Designing a nanobody against a DUF6596 domain-containing protein

The target is a DUF6596 domain-containing protein from Mycobacteriaceae.

Target sequence: MPGNRDAHALSALVLLHDSRRRTRVDESGALIPLDEQDRSHWDRGRIARGLEQLRLADGAPGTYLPQAVIAALHATAPTWRRTDWGTICLAYDQLAALTDSPVVRANRALAVGFRDGFPAGLAALDEVADDPRLARTNAVAPIRADLLRRAGRLREARRWYRIALEGEVAGSEPARAFLRRRLVECTLETPNGQL

Starting nanobody, numbered sequentially rather than by an antibody scheme: QVQLVESGGGLVQAGGSLRLSCAASGIGESPYRMGWYRQAPGKERELVAGIISFINYKYYADSVKGRFTISRDNAKNTVYLQMNSLKPEDTAVYYCAARGSPPSDEYYWGQGTQVTVSS

Folding the sequences together gives this model.
Amino acid sequence: MPGNRDAHALSALVLLHDSRRRTRVDESGALIPLDEQDRSHWDRGRIARGLEQLRLADGAPGTYLPQAVIAALHATAPTWRRTDWGTICLAYDQLAALTDSPVVRANRALAVGFRDGFPAGLAALDEVADDPRLARTNAVAPIRADLLRRAGRLREARRWYRIALEGEVAGSEPARAFLRRRLVECTLETPNGQL
Amino acid sequence: QVQLVESGGGLVQAGGSLRLSCAASGIGESPYRMGWYRQAPGKERELVAGIISFINYKYYADSVKGRFTISRDNAKNTVYLQMNSLKPEDTAVYYCAARGSPPSDEYYWGQGTQVTVSS
């Protein structure tokens, strides 16, 4: 039954996200980005249960299935370097088609950066950055900053981290603490520390 | 020794159907990914459809969505491509591929099977 498959996809998503609860924030309360988390502390029991739920979700028609697939591809990668970015991009394409969401397309741009190189990720972000629905969210600024930082464009990244901190309408304190850390890191890595 | 054996290709009129199959042997375990690519003369090989085995996730090229369906026989390491509403533009050599988990670059390819769609 279609409703049952969507429930399995949601259960998979919840289990896979919850598997990382012990590694979400550092001792100062700041978010730990996924590429910095210690994967040996992820809850393998919850991952296994999430994967079983995902197999039961085959053909689920809603938005939970592609989200759970993205979570599963991260959870099953042995290291950050072994992440299947190609399949993650395909799952984002499915999610974007179901939602017509510029936020989903903005998050996809980060995955494109890992798949094809960070200039390609920045180009993908530019295709959606002017959507007026994004003016009411702070989704673009931190994604642009991260892509710029990874591309080595640190002065530009610093500017966009500052924009993310100043323009955020509703952000969690762990996310804000993380962004402050990134801003400081980009300042210290710039030869003279000026914008 | 890893082998991928395609079958089911042939000549068909536009609007018709074909079912391709690909049996994998010599792998020992189910591959992380199996799928179908195609190559028309003078063009680059392109993705048609694929499946991520451990979660049964299926994906398709935009040009074939709604017309082609990939499926897997869980017992046999065999994938199928049901091709409906075929168009002359679908004419190509179709290749089965299998791949290990990233960052593995190890691809296994079949020899290919010709699909020809006449107008």
């Amino acid at each position: 039954m279609p409703g049952n498959r969507d429930a399995h996809a949601l259960s998979a998503l919840v289990l896979l996200h919850d598997s990382r609860r012990r590694t979400r924030v550092d001792e100062s309360g700041a978010l730990i980005p996924l590429d910095e988390q210690d994967r040996s502390h992820w809850d393998r029991g919850r991952i296994a249960r999430g994967l079983e739920q995902l197999r039961l979700a085959d053909g689920a028609p809603g938005t939970y299935l592609p989200q759970a697939v993205i979570a599963a591809l991260h959870a099953t990668a042995p290291t950050w370097r072994r992440t299947d970015w190609g399949t993650i991009c395909l799952a984002y394409d499915q999610l974007a088609a179901l939602t017509d969401s510029p936020v989903v397309r903005a998050n996809r741009a980060l995955a494109v950066g890992f798949r094809d190189g960070f200039p390609a990720g920045l180009a993908a972000l530019d295709e959606v950055a002017d959507d007026p629905r994004l003016a009411r969210t702070n989704a673009v600024a931190p994604i642009r900053a991260d892509l710029l930082r990874r591309a080595g464009r640190l002065r530009e990244a610093r500017r966009w981290y500052r924009i993310a901190l100043e323009g955020e309408v509703a952000g969690s304190e762990p996310a804000r603490a993380f962004l402050r850390r990134r801003l400081v890191e980009c300042t210290l890595e710039t030869p003279n520390g000026q914008l | 020794q890893v082998q991928l054996v395609e079958s089911g290709g042939g000549l068909v009129q536009a609007g018709g159907s074909l079912r391709l199959s690909c049996a994998a042997s010599g792998i020992g375990e189910s591959p992380y990914r199996m799928g179908w690519y195609r190559q028309a003369p003078g063009k680059e090989r392109e993705l048609v459809a694929g499946i991520i085995s451990f979660i049964n996730y299926k994906y398709y090229a935009d040009s074939v969505k709604g017309r082609f369906t990939i499926s897997r026989d869980n017992a046999k390491n065999t994938v199928y491509l049901q091709m409906n509403s075929l168009k002359p533009e679908d004419t190509a050599v179709y290749y089965c591929a299998a791949r290990g988990s990233p960052p593995s670059d190890e691809y296994y390819w079949g020899q290919g099977t010709q699909v020809t769609v006449s107008s």

All structures and binding effects here come from computation, not from measurement.

Assume we change the binder's phenylalanine 54 to isoleucine, in CDR2. Is binding predicted to drop? No, it is predicted to rise, and this variant becomes the parent sequence. Phe54 rests against target Leu51 and Thr76, and of these the smaller Ile54 keeps Thr76. Hydrogen bonds to target Arg55 and Asp58 disappear, while binder Ile55 trades target Leu54 for Ala72 and Leu73. Less bulk may let the loop settle better against these helices.

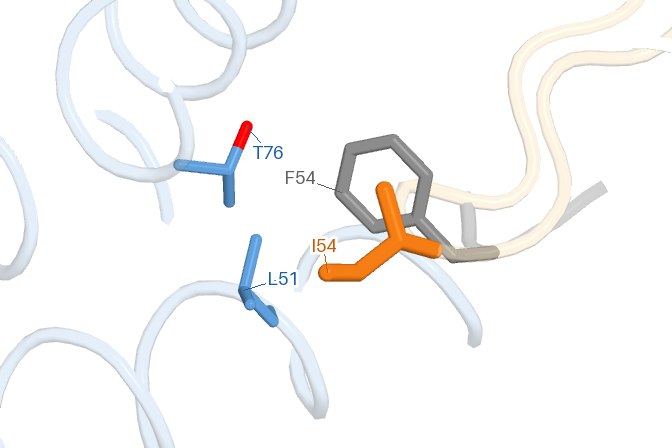
Phenylalanine 54 to isoleucine, with the old side chain gray, the new one orange, and target Leu51 and Thr76 blue. The close-ups each come from a single predicted structure, whose polar contacts are dashed; some don't hold up in repeat predictions, and the text doesn't count them.

Would a CDR3 variant with serine 101 to threonine, proline 102 to leucine and proline 103 to glutamate bind more weakly than the parent sequence, or more strongly? More strongly, by prediction, and all three are kept. Positions 101 and 102 let go of target Arg82, while Leu102 and Glu103 meet target Pro78. That arginine now forms a backbone hydrogen bond with binder Glu103 and a salt bridge with binder Asp105, which may outweigh its new proximity to the binder's positive Arg99.

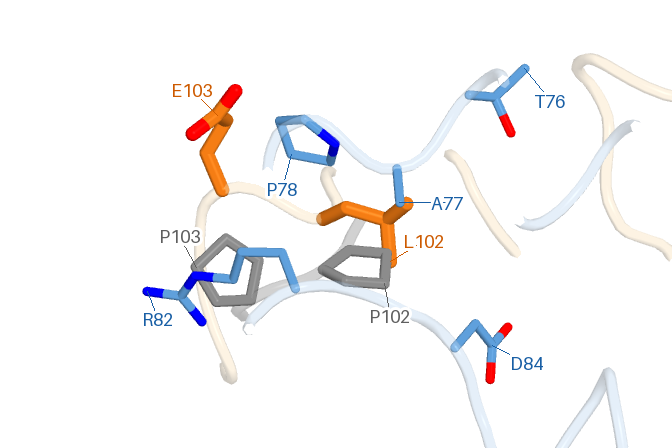
Proline 102 to leucine and proline 103 to glutamate near target Pro78 and Arg82, with the old binder laid onto the new pose.

How do isoleucine 54 to lysine and leucine 102 to arginine affect recognition of the target? Predicted recognition suffers, so the parent sequence stays. Arg102 adds hydrogen bonds to target Leu73 and Thr76, but Lys54 loses the packing on target Thr76. Placing charges beside largely nonpolar surface may cost more than the new bonds repay.

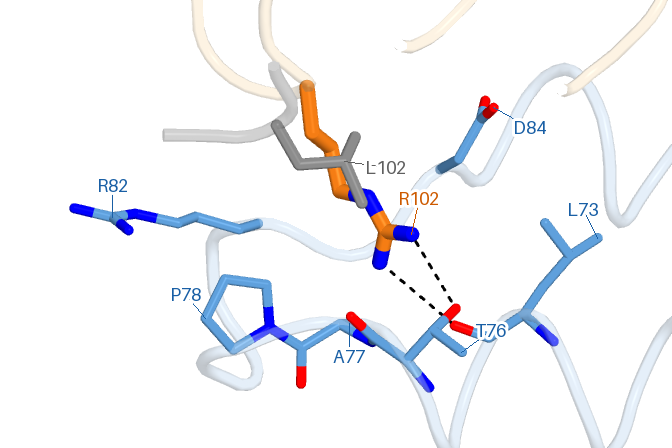
Leucine 102 to arginine near target Leu73, Thr76, Pro78 and Arg82.

Are arginine 33 to lysine in CDR1 and serine 104 to threonine in CDR3 likely to make the binder stickier? Yes, it is predicted to be stickier, and both carry forward. Lys33 preserves the salt bridge to target Asp84 and the hydrogen bond to target Thr87, and position 104 still only grazes target Arg82. The benefit may lie elsewhere: binder Leu47, Ile55 and Asn56 gain contacts with target Leu90, Val69 and Asp58, respectively, though others are lost.

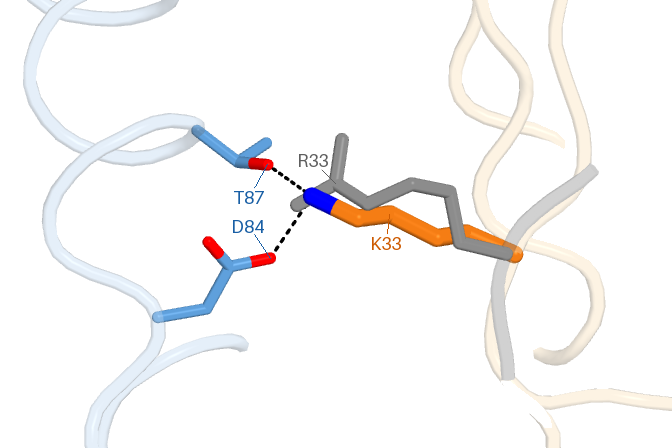
Arginine 33 to lysine beside target Asp84 and Thr87.

Suppose we introduce tyrosine 57 to aspartate, lysine 58 to threonine and leucine 102 to lysine. Is binding predicted to fall? Yes, steeply, and the changes are dropped. No reliable pose emerges, so we can only consider what is removed. Binder Tyr57 lies on target Val69, Thr87 and Ala91 and hydrogen-bonds to target Gln94, while binder Lys58 pairs with target Asp58. Short, polar replacements probably cannot fill either role.

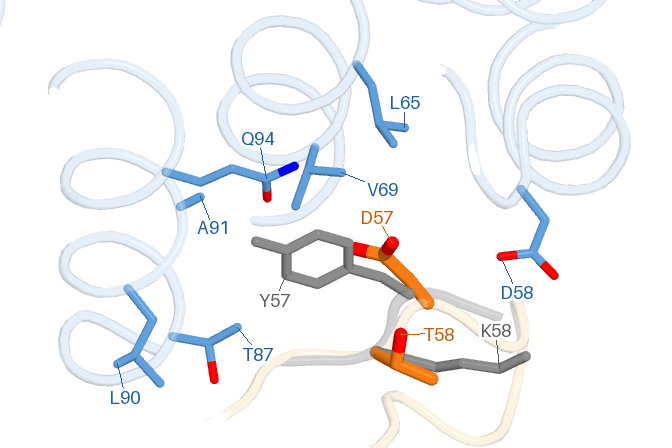
Tyrosine 57 to aspartate and lysine 58 to threonine, laid onto the earlier pose near target Asp58, Val69 and Gln94.

Would isoleucine 52 to phenylalanine with leucine 102 to tyrosine weaken binding or strengthen it? The prediction is much weaker binding, so neither is kept. Phe52 loses the isoleucine's contact with target Thr87, and Tyr102 lies on target Thr76 instead of Pro78. The binder shifts and sheds other CDR2 contacts, suggesting that one or both rings fit poorly.

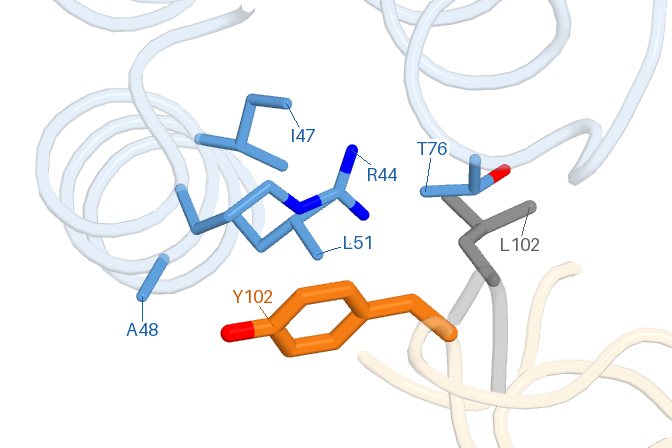
Leucine 102 to tyrosine near target Leu51 and Thr76, with the old binder laid onto the new pose.

What happens to recognition with lysine 33 to valine, isoleucine 54 to valine and asparagine 56 to arginine? It is predicted to suffer badly, and the parent sequence stands. The variant cannot be placed with confidence. Valine cannot reproduce Lys33's salt bridge to target Asp84, a plausible cost, but the trial also replaces residues that contact target Arg55, Thr76 and Asp58.

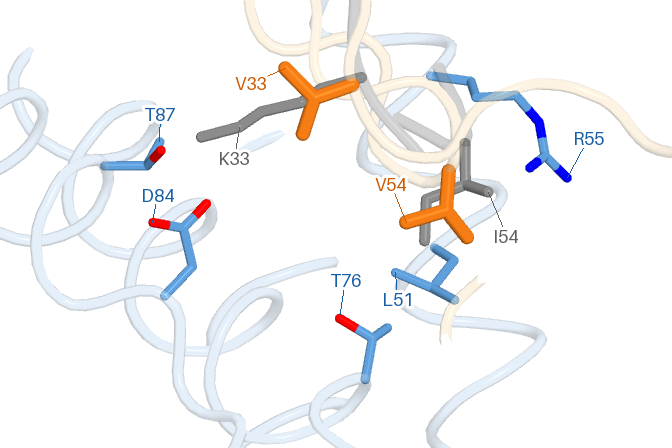
Isoleucine 54 to valine and lysine 33 to valine, with target Arg55, Thr76, Asp84 and Thr87.

Should we expect a stickier binder from isoleucine 55 to valine, leucine 102 to lysine and aspartate 105 to tryptophan? No, computed binding is far weaker, and we discard them. Val55 keeps target Leu54 and gains Ala72, but loses Leu51 and Val69. Lys102 still touches target Pro78, while Trp105 merely leans on target Arg82, where aspartate makes a salt bridge. Lost packing and lost charge pairing may both contribute.

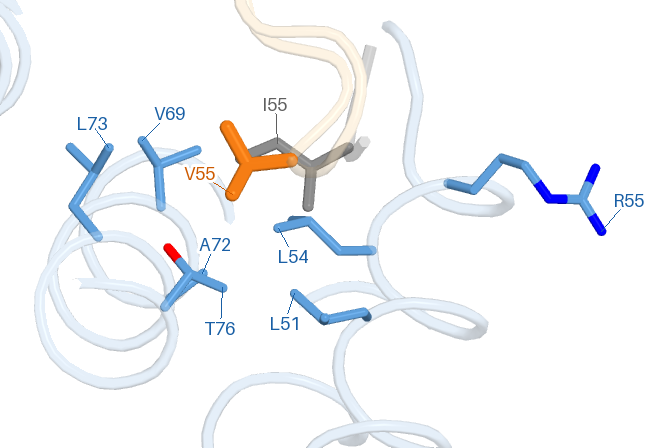
Isoleucine 55 to valine among target Leu51, Leu54, Val69 and Ala72.

Assume we change tyrosine 32 to serine and lysine 58 to leucine. Does predicted binding drop? Yes, sharply, so neither is adopted. In the parent sequence, Tyr32 both rests on and hydrogen-bonds to target Asp84, and Lys58 pairs with target Asp58. Serine is short and leucine uncharged, so both holds on the target's acids may fail, although there is no trustworthy pose to inspect.

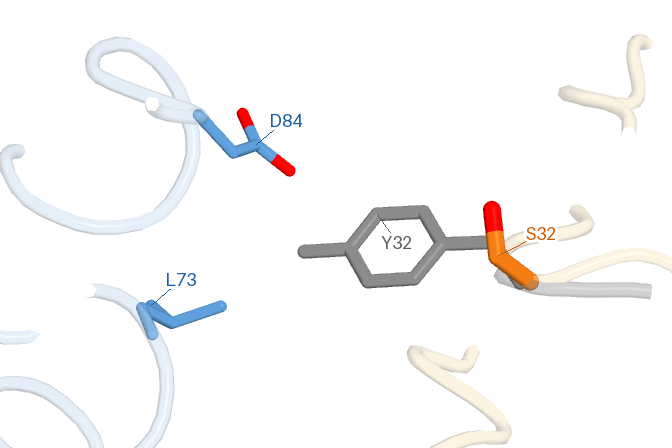
Tyrosine 32 to serine near target Leu73 and Asp84.

Would a variant with tyrosine 32 to tryptophan, lysine 58 to tryptophan and aspartate 105 to glycine bind more loosely or more tightly? Far more loosely, as modelled, and it is set aside. The pose moves, with Trp32 lying on target Leu73 and Thr87 instead of Asp84. The salt bridges to target Asp58 and Arg82 vanish, and the new packing apparently cannot compensate.

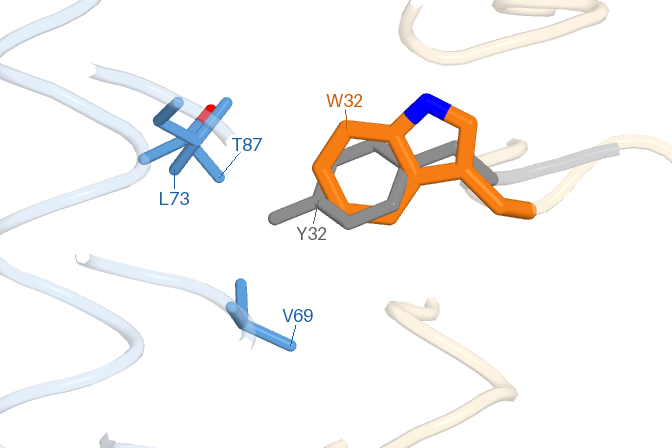
Tyrosine 32 to tryptophan near target Val69, Leu73 and Thr87, with the old binder laid onto the new pose.

What does glycine 100 to leucine do for recognition? Predicted recognition is essentially the same, and the parent sequence keeps its glycine. Neither residue makes lasting contact with the target, so the added CDR3 side chain seems to have nothing to grip.

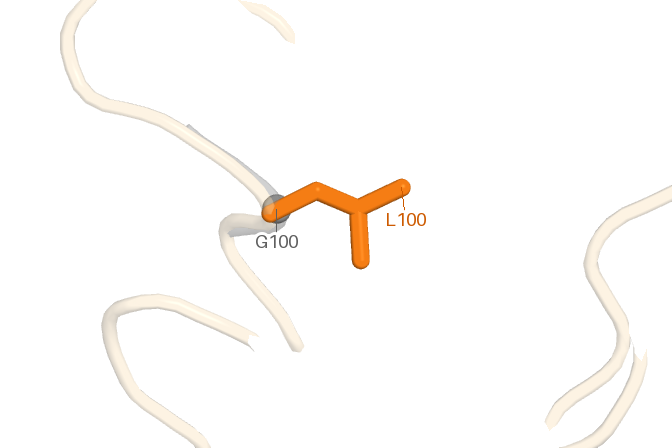
Glycine 100 to leucine, with no target residue close enough to draw.

Are lysine 33 to arginine, tyrosine 57 to phenylalanine, tyrosine 59 to asparagine and glutamate 103 to phenylalanine likely to add stickiness? No, predicted binding is far poorer, and none is retained. Without a dependable pose, we reason from chemistry. Phe57 lacks the hydroxyl for bonding to target Gln94, and Asn59 lacks the ring that covers target Thr87 and Leu90. Binder Arg33 makes the same contacts as lysine in earlier designs, so it is a less likely cause.

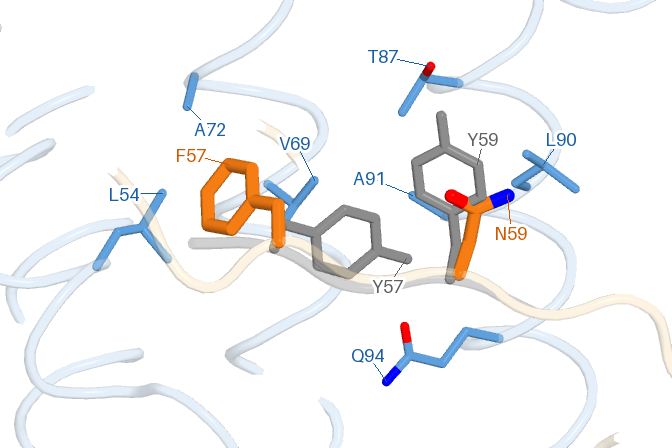
Tyrosine 57 to phenylalanine and tyrosine 59 to asparagine, laid onto the earlier pose near target Thr87, Leu90 and Gln94.

Suppose we change tyrosine 107 to valine. Is binding predicted to decline? No, it stays about level, and the parent sequence is unchanged. Neither side chain steadily touches the target. Binder Tyr57 loses its contact with target Ala91, apparently at little cost.

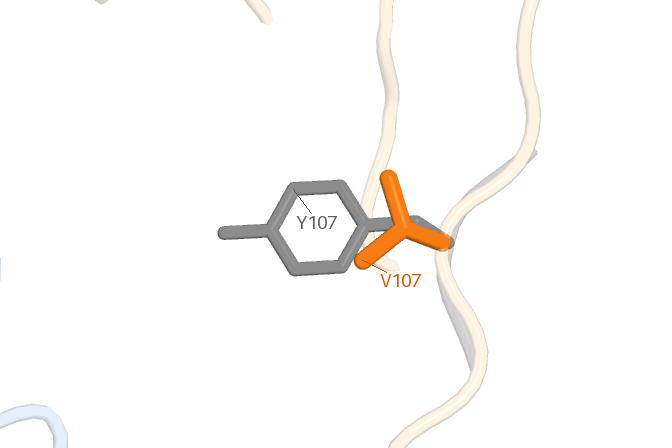
Tyrosine 107 to valine, with no target residue near enough to show.

Would leucine 102 to isoleucine give weaker or stronger binding? Weaker, the prediction says, so leucine stays. Both isomers sit against target Pro78, and the contacts do not explain the difference. Branching nearer the backbone may suit this loop less well.

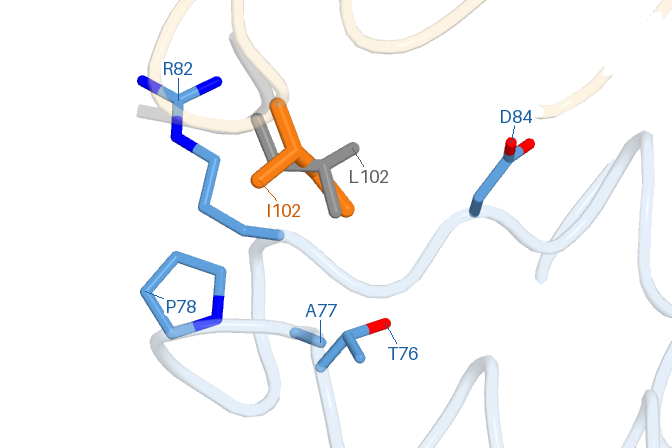
Leucine 102 to isoleucine near target Thr76, Pro78 and Arg82.

How does recognition respond to isoleucine 52 to alanine, tyrosine 57 to tryptophan, lysine 58 to threonine and glutamate 103 to leucine? It is predicted to worsen greatly, and all four are rejected. The pose is uncertain. The replaced residues contact target Thr87, Gln94, Asp58 and Pro78, among others, so the damage may be spread across the interface.

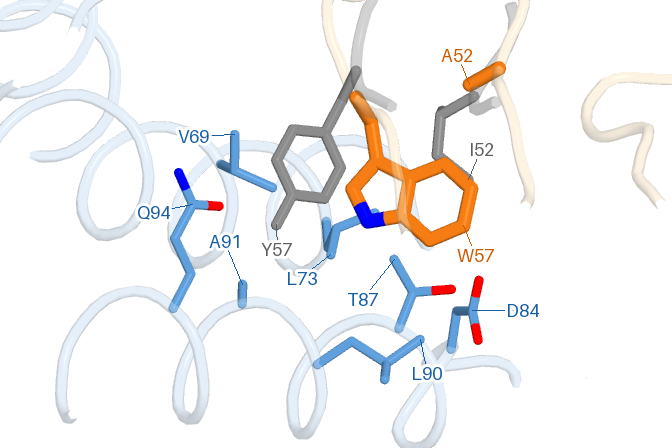
Tyrosine 57 to tryptophan and isoleucine 52 to alanine, laid onto the earlier pose near target Val69, Thr87 and Gln94.

Is isoleucine 55 to tryptophan likely to make the binder stickier? No, it is predicted to be less sticky, and isoleucine remains. Trp55 keeps target Leu51 and Leu54 and spreads onto target Arg55, Ala72, Leu73 and Thr76. Yet it loses target Val69, and binder Tyr57 loses target Ala91. A ring can touch more surface and perhaps still fit less snugly.

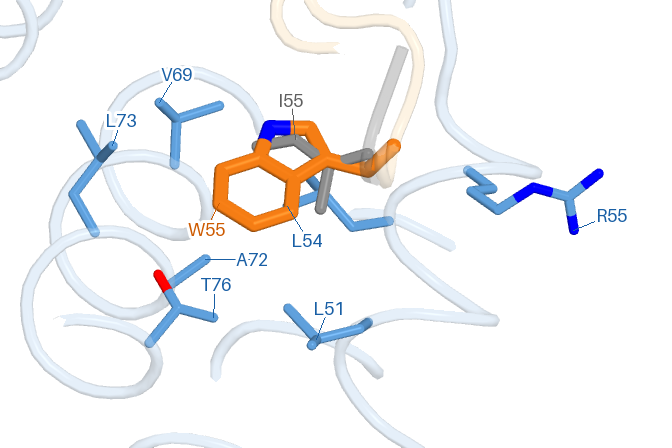
Isoleucine 55 to tryptophan among target Leu51, Leu54, Val69 and Leu73.

Assume we combine isoleucine 52 to valine, serine 53 to phenylalanine, glutamate 106 to tyrosine and tyrosine 107 to valine. Is binding predicted to drop? No, it is predicted to rise, and all four are kept. Val52 only brushes target Thr87, the other three make no persistent contact, and binder Ile55 loses target Val69. The contacts leave this gain unexplained.

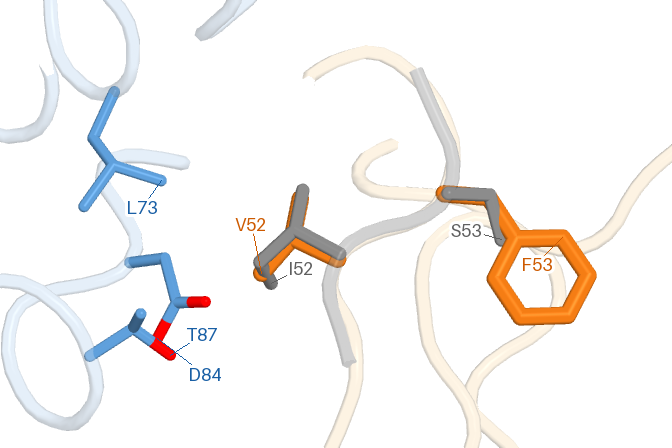
Isoleucine 52 to valine and serine 53 to phenylalanine, with target Leu73, Asp84 and Thr87.

This variant is the best overall, and is predicted to bind far better than the starting nanobody. It carries Lys33, Val52, Phe53, Ile54, Thr101, Leu102, Glu103, Thr104, Tyr106 and Val107.

Final sequence: QVQLVESGGGLVQAGGSLRLSCAASGIGESPYKMGWYRQAPGKERELVAGIVFIINYKYYADSVKGRFTISRDNAKNTVYLQMNSLKPEDTAVYYCAARGTLETDYVYWGQGTQVTVSS

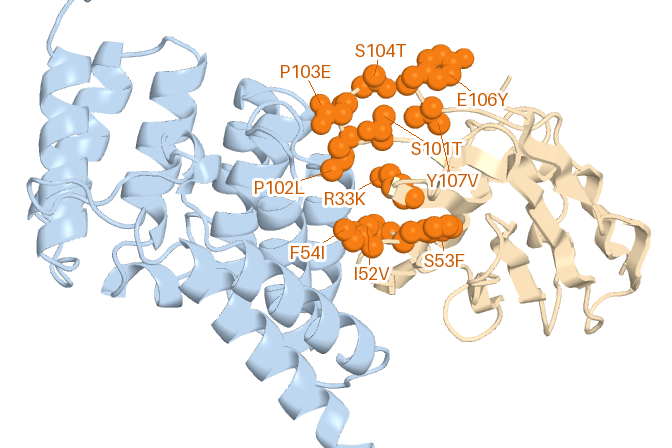
The final complex, with the target pale blue, the binder pale orange and side chains that differ from the start as orange spheres.

So what does this target want? Against its helices, the predictions favor medium-sized aliphatic side chains at binder positions 54 and 55, meeting target Leu51, Leu54 and Ala72. They favor tyrosines at 57 and 59, which together cover target Val69, Thr87, Leu90 and Ala91, with Tyr57 bonding to target Gln94 and the binder's framework Leu47 also touching target Leu90.

Around that packing, they favor complementary polar groups: binder Tyr32 and Lys33 for target Asp84, binder Lys58 for target Asp58, and binder Asp105 for target Arg82. Target Pro78 is best served, among the variants tried, by binder Leu102 alongside Glu103.

The predictions disfavor tryptophan at 55 and isoleucine at 102, each tested alone. They also disfavor removing the salt bridges, replacing the interface tyrosines, or putting positive charge at 54 or 102, though these lessons come from combined changes and are less certain for any one position.